# Design review: a helical minibinder against an alphaproteobacterial globin

Target, a globin from Alphaproteobacteria (possibly one domain of the protein): MTQAAARVVPFEAVGGAQGVRRIVDRFYDLMDSVPAYRELRALHADDLRPMRASLAGFLTGWLGGPRDWFDAHPGKCMMSAHAPIAIDAITAEQWIGAMSAAMRDVAVDQPIAEQMETAFQAMASAMIHH

Starting binder, 68 residues: SSEEEMMEAFREAAKDPDGRFFFISRLALELAVQDSEEIKELIEEMFRNYDDEEALEDLFRRLLKALQ

The predicted pose of the binder on its target:
């Protein structure tokens, strides 16, 4: 995507609420079924529905969509809600791998997917040292 | 806008820890296209210091200079 496309809100670029839902559903489906992500899966409760909702809410606001999740969860930021998941280098790598695969599987446009992966790498790096 | 205007916008957006994390996460997304190790390291350092307002103001000012 060119610099001229920087005016397109990332939320719209991934396909809005439907696009976010597709990414999140695929991400957790992969985590739940692919042996390469078993350490990450073990950090989650048997029922992933609350996590699906939480991640969808975060991504929606983060990408420039409605901020309903952030407004409803003051003091429960990404760091506090996901700190145990991202502390370990192994599980952080699995998280990014599953997310990258999910975005690829649902055909997220490559420029925005690359931007999101770069941002996730920065978040994960900071969380490992925290 | 001027550095002063950007610093004021930062202070308003980042007035609590949740706002700081959100603001830094938006910067990480928007500046990913810069392909700059200096910018990447500053963003990572901001995440590590998201609960320290004074450190974040210093880091954000340094980020603005790196974008010049």
């Amino acid at each position: 995507m060119t610099q001229a496309a920087a005016r397109v809100v990332p939320f719209e670029a991934v396909g809005g609420a439907q696009g976010v839902r597709r990414i999140v559903d695929r991400f957790y489906d992969l985590m739940d079924s692919v042996p390469a992500y078993r350490e990450l899966r073990a950090l989650h409760a048997d029922d992933l529905r609350p996590m699906r909702a939480s991640l969808a809410g975060f991504l929606t606001g983060w990408l420039g969509g409605p901020r309903d999740w952030f407004d409803a969860h003051p003091g429960k930021c990404m760091m506090s809600a996901h700190a145990p998941i991202a502390i370990d280098a192994i599980t952080a790598e699995q998280w990014i791998g599953a997310m990258s695969a999910a975005m690829r599987d649902v055909a997220v446009d490559q420029p925005i997917a690359e931007q999101m992966e770069t941002a996730f790498q920065a978040m994960a790096s900071a969380m490992i040292h925290h | 806008s001027s550095e002063e205007e950007m610093m004021e916008a930062f202070r308003e957006a980042a007035k609590d820890p949740d706002g700081r994390f959100f603001f830094i996460s938006r910067l990480a997304l928007e500046l990913a296209v810069q392909d700059s190790e200096e910018i990447k390291e500053l963003i990572e350092e901001m995440f590590r210091n998201y609960d320290d307002e004074e450190a974040l103001e210093d880091l954000f000012r340094r980020l603005l200079k790196a974008l010049q």

The site combined helical target residues, including Phe58, Trp62 and the stretch from Gln115 to Met127, with a loop around Gly75 to Met79. The binder met it mainly with helix 2 (contacts from Asp18 to Val33) and helix 3 (Glu44, Phe47 and Arg48). All structures and binding effects here are model predictions, not experimental findings. Each variant was made from, and compared with, the best design up to that point, called the parent.

## The target loop and the middle of helix 2

The first variant combined binder swaps Asp18 to Val, Phe21 to Glu and Glu44 to Met. Next to the parent, it was predicted to bind worse. Phe21 had packed against target Phe58, Met79, Met123 and Met127, whereas Glu21 turned to Cys77 and Met78, hydrogen-bonding to the latter's backbone. Val18 stayed on the target loop, Met44 stayed on Ala122, and binder Tyr50 lost Met79. Vacating a hydrophobic patch was a plausible cost, though no swap was isolated.

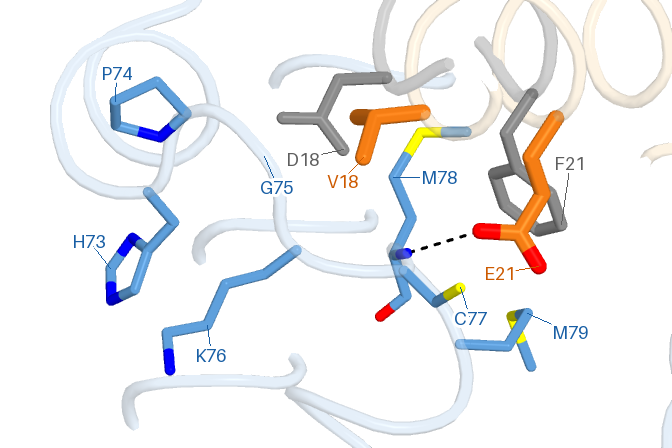
Phe21 to Glu and Asp18 to Val beside target Gly75 to Met79, with old side chains gray, new ones orange and target residues blue. Dashes in these pictures mark polar contacts in a single prediction; the description keeps to bonds found in a majority of the models.

In the binder Leu29 to Val variant, predicted recognition of the target was far poorer, and the model could not place the binder reliably. Leu29 had reached target Pro10, Trp62, Leu63, Gln115 and Met116. Valine, shorter and less suited to a helix, probably could not span that surface.

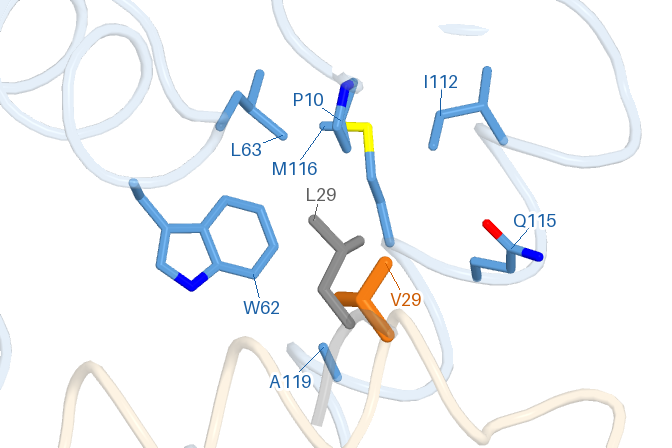
Leu29 to Val near target Pro10, Trp62, Gln115 and Met116.

Pairing binder Ala28 to Leu with Leu29 to Val produced much weaker predicted binding, again without a dependable pose. Ala28 had rested on target Ala119. The extra bulk did not compensate for Val29, which had the same effect alone, so Leu28 itself could not be judged.

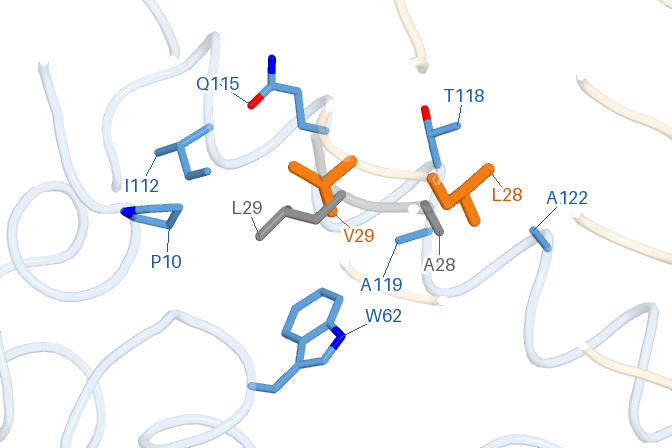
Ala28 to Leu and Leu29 to Val near target Trp62, Gln115 and Ala119.

The binder with Ser25 changed to Asn was a far weaker predicted hit than the parent. Ser25 had nestled against target Trp62 and hydrogen-bonded to it. No convincing complex emerged with asparagine, suggesting that the larger amide lacked room.

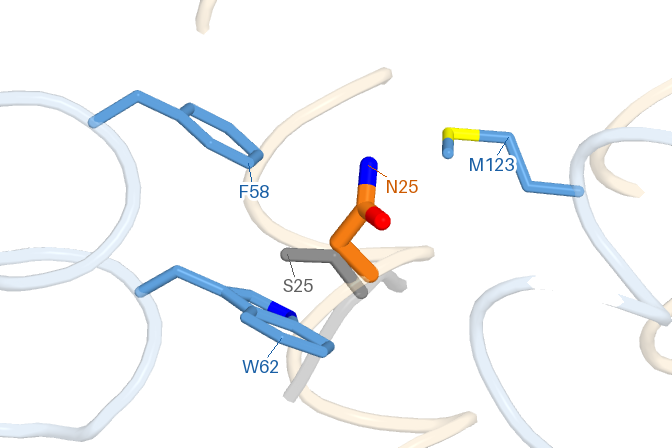
Ser25 to Asn near target Phe58, Trp62 and Met123.

Given binder Arg26 to Ile, Ala32 to His and Val33 to His, the model expected greatly diminished binding and settled on no clear pose. Arg26 had hydrogen-bonded to the backbone of target Trp62, which an isoleucine side chain cannot do. Ala32 and Val33 had lain against target Gln115, where histidine rings may have been too bulky. Any of the three could have been responsible.

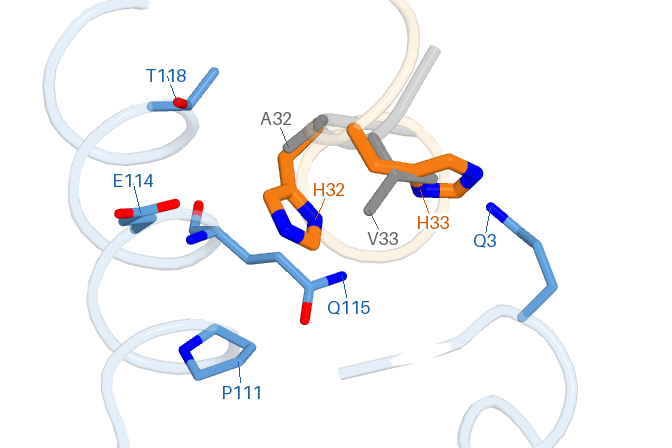
Ala32 to His and Val33 to His, laid onto the parent's pose, near target Gln115 and Thr118.

The next variant took binder Asp18 to Glu, Ser25 to Ala and Tyr50 to Arg. It was predicted to bind better and became the parent. Asp18 had touched target Gly75 and Cys77; the longer Glu18 lay along Lys76 to Met78 and hydrogen-bonded to the Met78 backbone. Ala25 kept a backbone hydrogen bond to target Trp62, so the serine hydroxyl appeared dispensable. Arg50 gave up target Met79, and binder Leu29 lost its backbone hydrogen bond to Gln115. The gain belonged to the set.

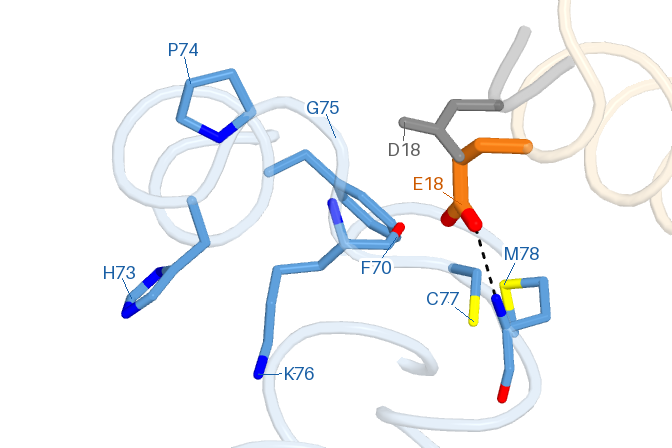
Asp18 to Glu beside target Gly75, Lys76, Cys77 and Met78.

With binder Ala25 to Tyr, predicted recognition was far poorer, and the binder had no reliable placement. Serine and alanine had both fitted beside target Trp62 while asparagine and tyrosine had not, which pointed to a tight size limit.

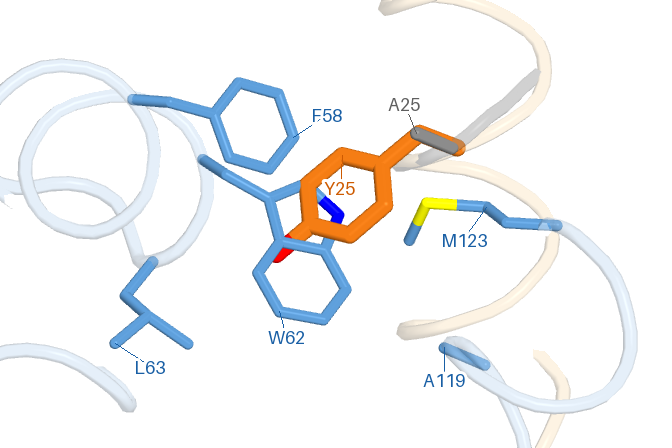
Ala25 to Tyr, laid onto the parent's pose, near target Phe58, Trp62 and Met123.

## The hydrophobic surface around target Phe58

Binder swaps Phe22 to Asp, Val33 to Glu and Phe47 to Leu together produced weaker predicted binding. Phe22 had covered target Gly61, Trp62, Arg67 and Phe70, but Asp22 only grazed Phe70 and Met78. Glu33 added a hydrogen bond to target Gln115, and Leu47 kept Ala122, Met123 and Ala126. Binder Glu18 lost its packing on Cys77, as did Arg26 on Trp62. The short, charged Asp22 was the likeliest cause, though it was not tested alone.

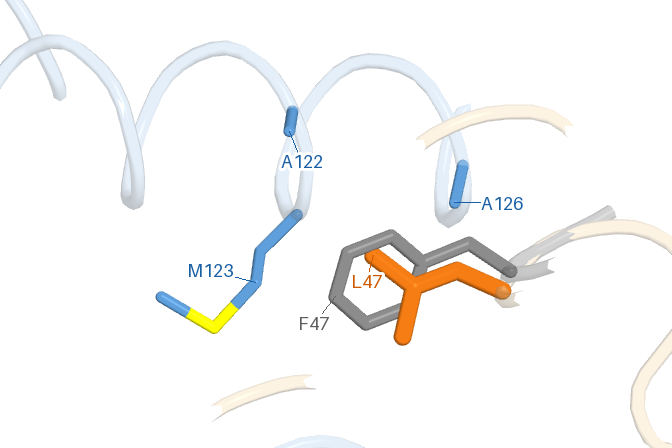
Phe47 to Leu against target Ala122, Met123 and Ala126.

The binder with Phe22 changed to Met was a stronger predicted hit and became the parent. Met22 retained target Gly61 and Trp62, trading Arg67 and Phe70 for Phe58. A flexible hydrophobic chain may have followed this surface better than a rigid ring. Binder Arg26 stopped packing on Trp62 and gained a hydrogen bond to the Gly61 backbone, while Leu29 lost Leu63 but recovered its bond to Gln115.

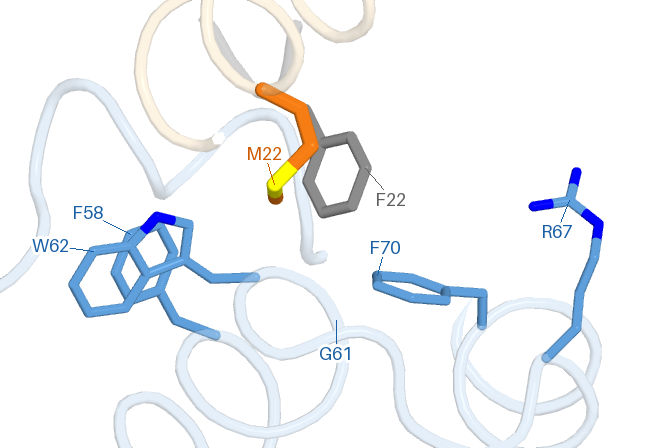
Phe22 to Met near target Phe58, Gly61, Trp62, Arg67 and Phe70.

Given binder Phe21 to Thr, the model expected diminished binding. The ring had packed on target Phe58 and Met123, while threonine made no lasting contact. This lone swap suggested that the patch needed a large side chain to reach it.

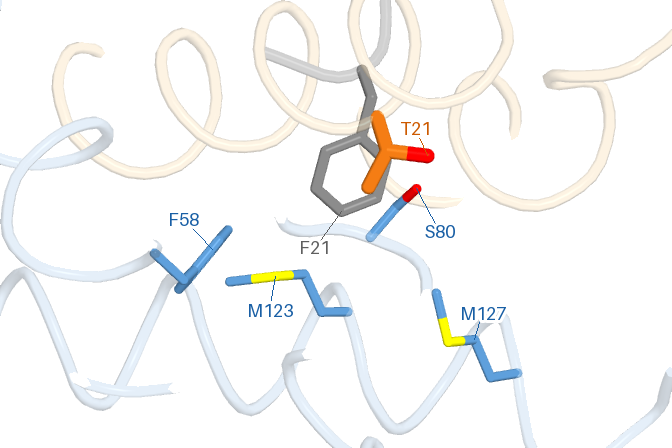
Phe21 to Thr near target Phe58, Met123 and Met127.

The variant with binder Phe21 to Tyr and Arg48 to Lys was predicted to bind about as well as the parent, which was retained. Tyr21 kept target Phe58 and exchanged Met123 for Met79. Lys48 lay on target Ala126 and His129, as arginine had. Both swaps preserved the general character of the side chain, which probably explained the tolerance.

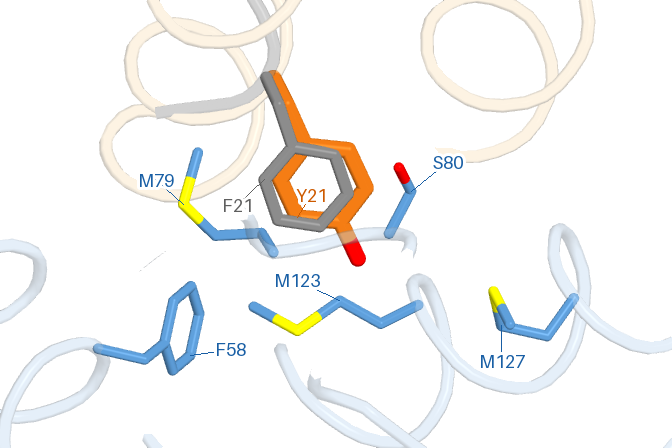
Phe21 to Tyr near target Phe58, Met79 and Met123.

## The edges: target Cys77 and Ala126

With binder Glu18 to Arg and Arg48 to Gln, predicted recognition was far poorer, and no trustworthy pose remained. Glu18 had hydrogen-bonded to the backbone of target Met78, and Arg48 had packed on Ala126 and His129. A charge reversal near target Lys76 may have been unfavorable, but its effect could not be separated from that of Gln48.

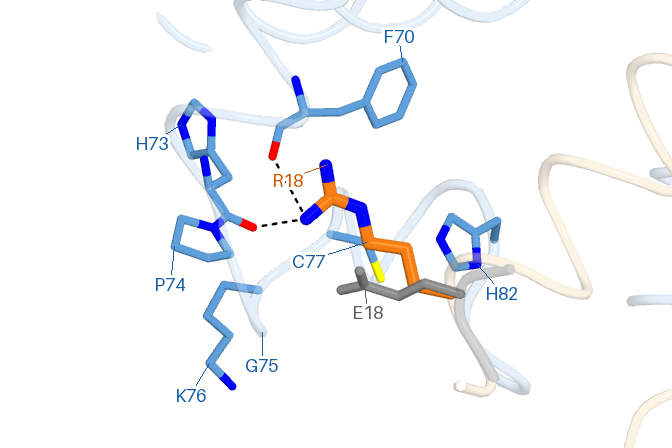
Glu18 to Arg near target Gly75, Lys76 and Cys77.

Binder Glu18 to Tyr with Arg26 to His produced much weaker predicted binding. Tyr18 left target Met78 for Gly75 to Cys77, hydrogen-bonding to the Lys76 backbone. His26 packed on target Trp62 and bonded to its backbone instead of Gly61's, and binder Met22 picked up Phe70. These contacts did not explain so large a drop.

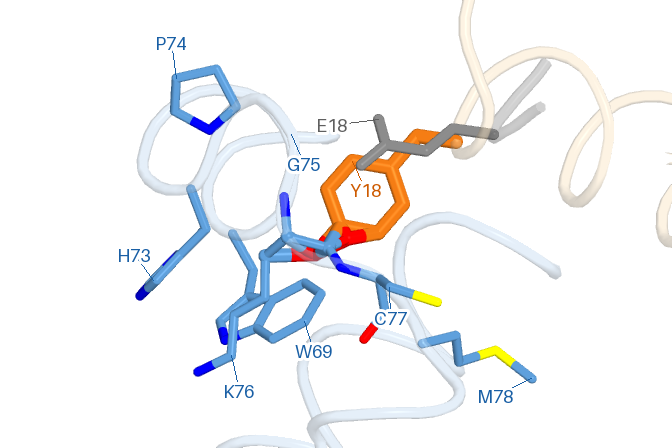
Glu18 to Tyr beside target Gly75, Lys76, Cys77 and Met78.

The binder with Arg48 changed to Gly was a weaker predicted hit. Arginine's packing on target Ala126 and His129 shrank to a brush with Ala126 and His130. Binder Glu18 gained Gly75 and Met22 gained Phe70, but Leu29 lost its hydrogen bond to Gln115. Glycine probably cost both surface coverage and helix stability.

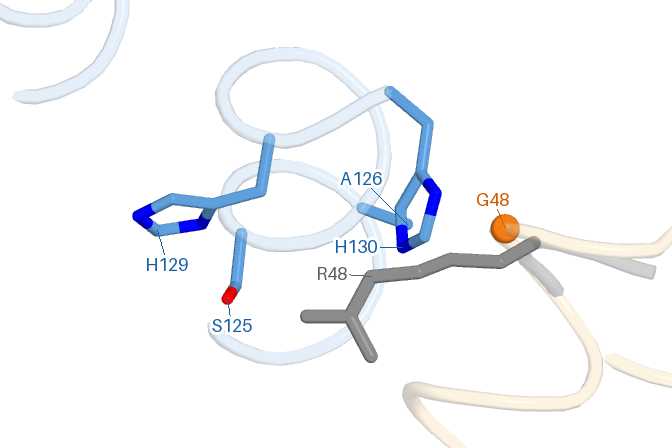
Arg48 to Gly near target Ala126, His129 and His130.

Given binder Glu18 to Ala and Ala32 to Lys, the model expected diminished binding. Ala18 kept target Cys77 but lost Met78 and its hydrogen bond. Lys32 abandoned target Gln115 and Thr118, and binder Val33 also left Gln115. New contacts, including binder Phe21 with Met79 and Arg48 with Ser125, apparently did not offset the loosening at both ends of the helix.

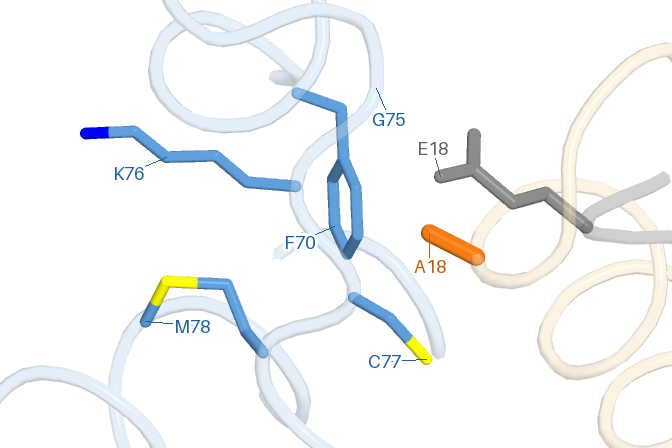
Glu18 to Ala near target Cys77 and Met78.

## Helix 3 and its neighbors on helix 2

The variant with binder Asp35 to Glu and Glu44 to Ile was predicted to bind better and became the parent. Loop position 35 made no sustained target contact either way. Glu44 had touched only target Ala122, whereas Ile44 also covered Ser125 and Ala126, and binder Arg48 gained a hydrogen bond to the Ser125 backbone. Hydrophobic cover for these small residues was a plausible reason, although Glu35 might have contributed indirectly.

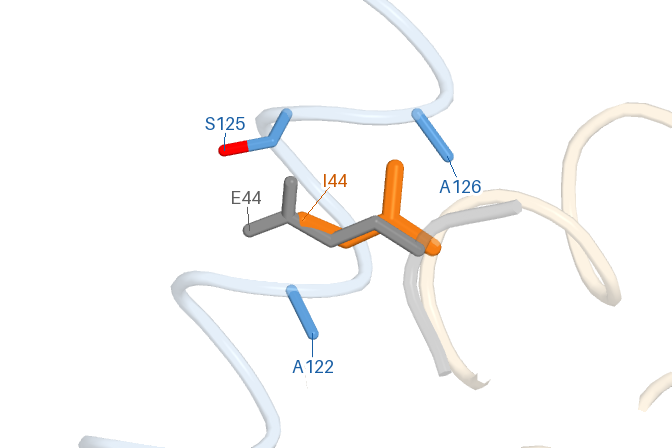
Glu44 to Ile against target Ala122, Ser125 and Ala126.

With binder Phe21 to Trp, Ile24 to Ala and Glu30 to Ala, predicted recognition was far poorer, and the binder's position became uncertain. Phe21 had fitted against target Phe58, Met123 and Met127; Ile24 had no regular target contact, and Glu30 only skimmed Gln115. Tryptophan may have been too large, or the other swaps may have unsettled the binder's fold.

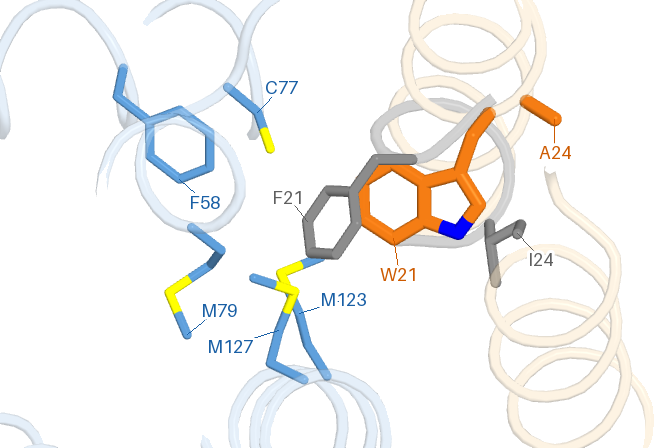
Phe21 to Trp and Ile24 to Ala near target Phe58, Met123 and Met127.

Binder Phe47 to Leu, this time alone, left predicted binding essentially unaltered, and the parent was kept. Leu47 held target Met123 and Ala126 but lost Ala122. Binder Glu18 gained hydrogen bonds to the Met78 and Met79 backbone, while Ala25 lost its packing on Trp62. Position 47 seemed to need hydrophobic bulk more than a ring.

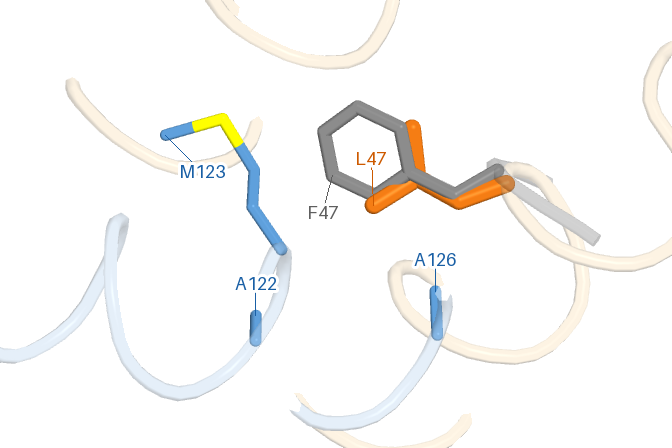
Phe47 to Leu near target Ala122, Met123 and Ala126.

The binder with Glu30 to Gln and Ile43 to Ser was a far weaker predicted hit, with no credible pose. The original residues had only brushed target Gln115 and Ala122, respectively, so their contacts did not account for this. Losing Ile43 may have disturbed packing between the binder's helices.

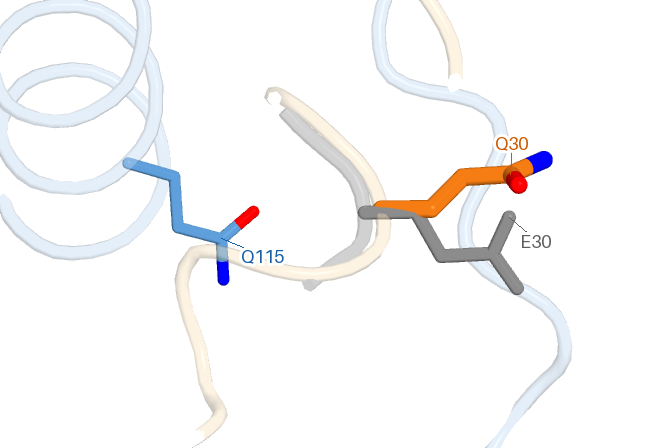
Glu30 to Gln near target Gln115.

## What the predictions favor on this globin

The best design overall carried Asp18 to Glu, Phe22 to Met, Ser25 to Ala, Asp35 to Glu, Glu44 to Ile and Tyr50 to Arg. It was predicted to bind far better than the start, with a confidently modelled interface.

Final binder: SSEEEMMEAFREAAKDPEGRFMFIARLALELAVQESEEIKELIIEMFRNRDDEEALEDLFRRLLKALQ

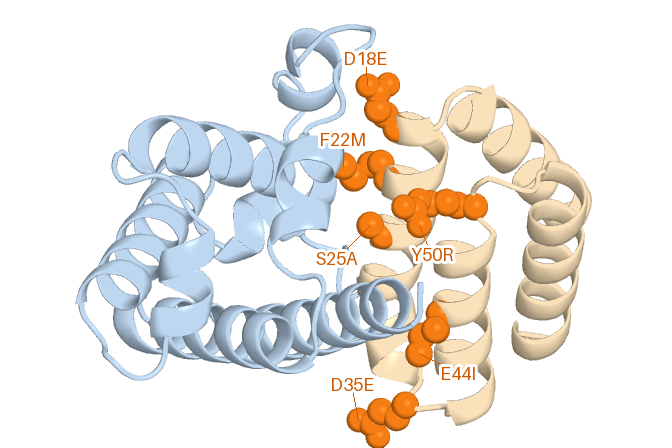
The whole final complex, with the target pale blue, the binder pale orange and side chains that differ from the start as orange spheres.

On binder helix 2, the predictions favored Phe21 against target Phe58, Met123 and Met127, with tyrosine a possible alternative. They favored Met22 over Phe58, Gly61 and Trp62, a very small residue at 25 beside Trp62, and Leu29 spanning Pro10, Trp62, Gln115 and Met116. Binder Arg26 bonded to the target backbone, while Ala28, Ala32 and Val33 sat against Ala119, Thr118 and Gln115, though none was varied alone. Glu18 was also only tested alongside other swaps and was not among the final complex's main contacts.

On helix 3, they favored hydrophobic cover for target Ala122 to Ala126, from Ile44 and either phenylalanine or leucine at 47, with a long arginine or perhaps lysine at 48.

The clearest things to avoid in the binder were anything larger than serine at 25, valine at 29, threonine at 21 and glycine at 48. Combined swaps also argued, less firmly, against acidic residues at 21 or 22, bulk at 32, and treating Ile24, Glu30 or Ile43 as free to change because they made little contact with the target.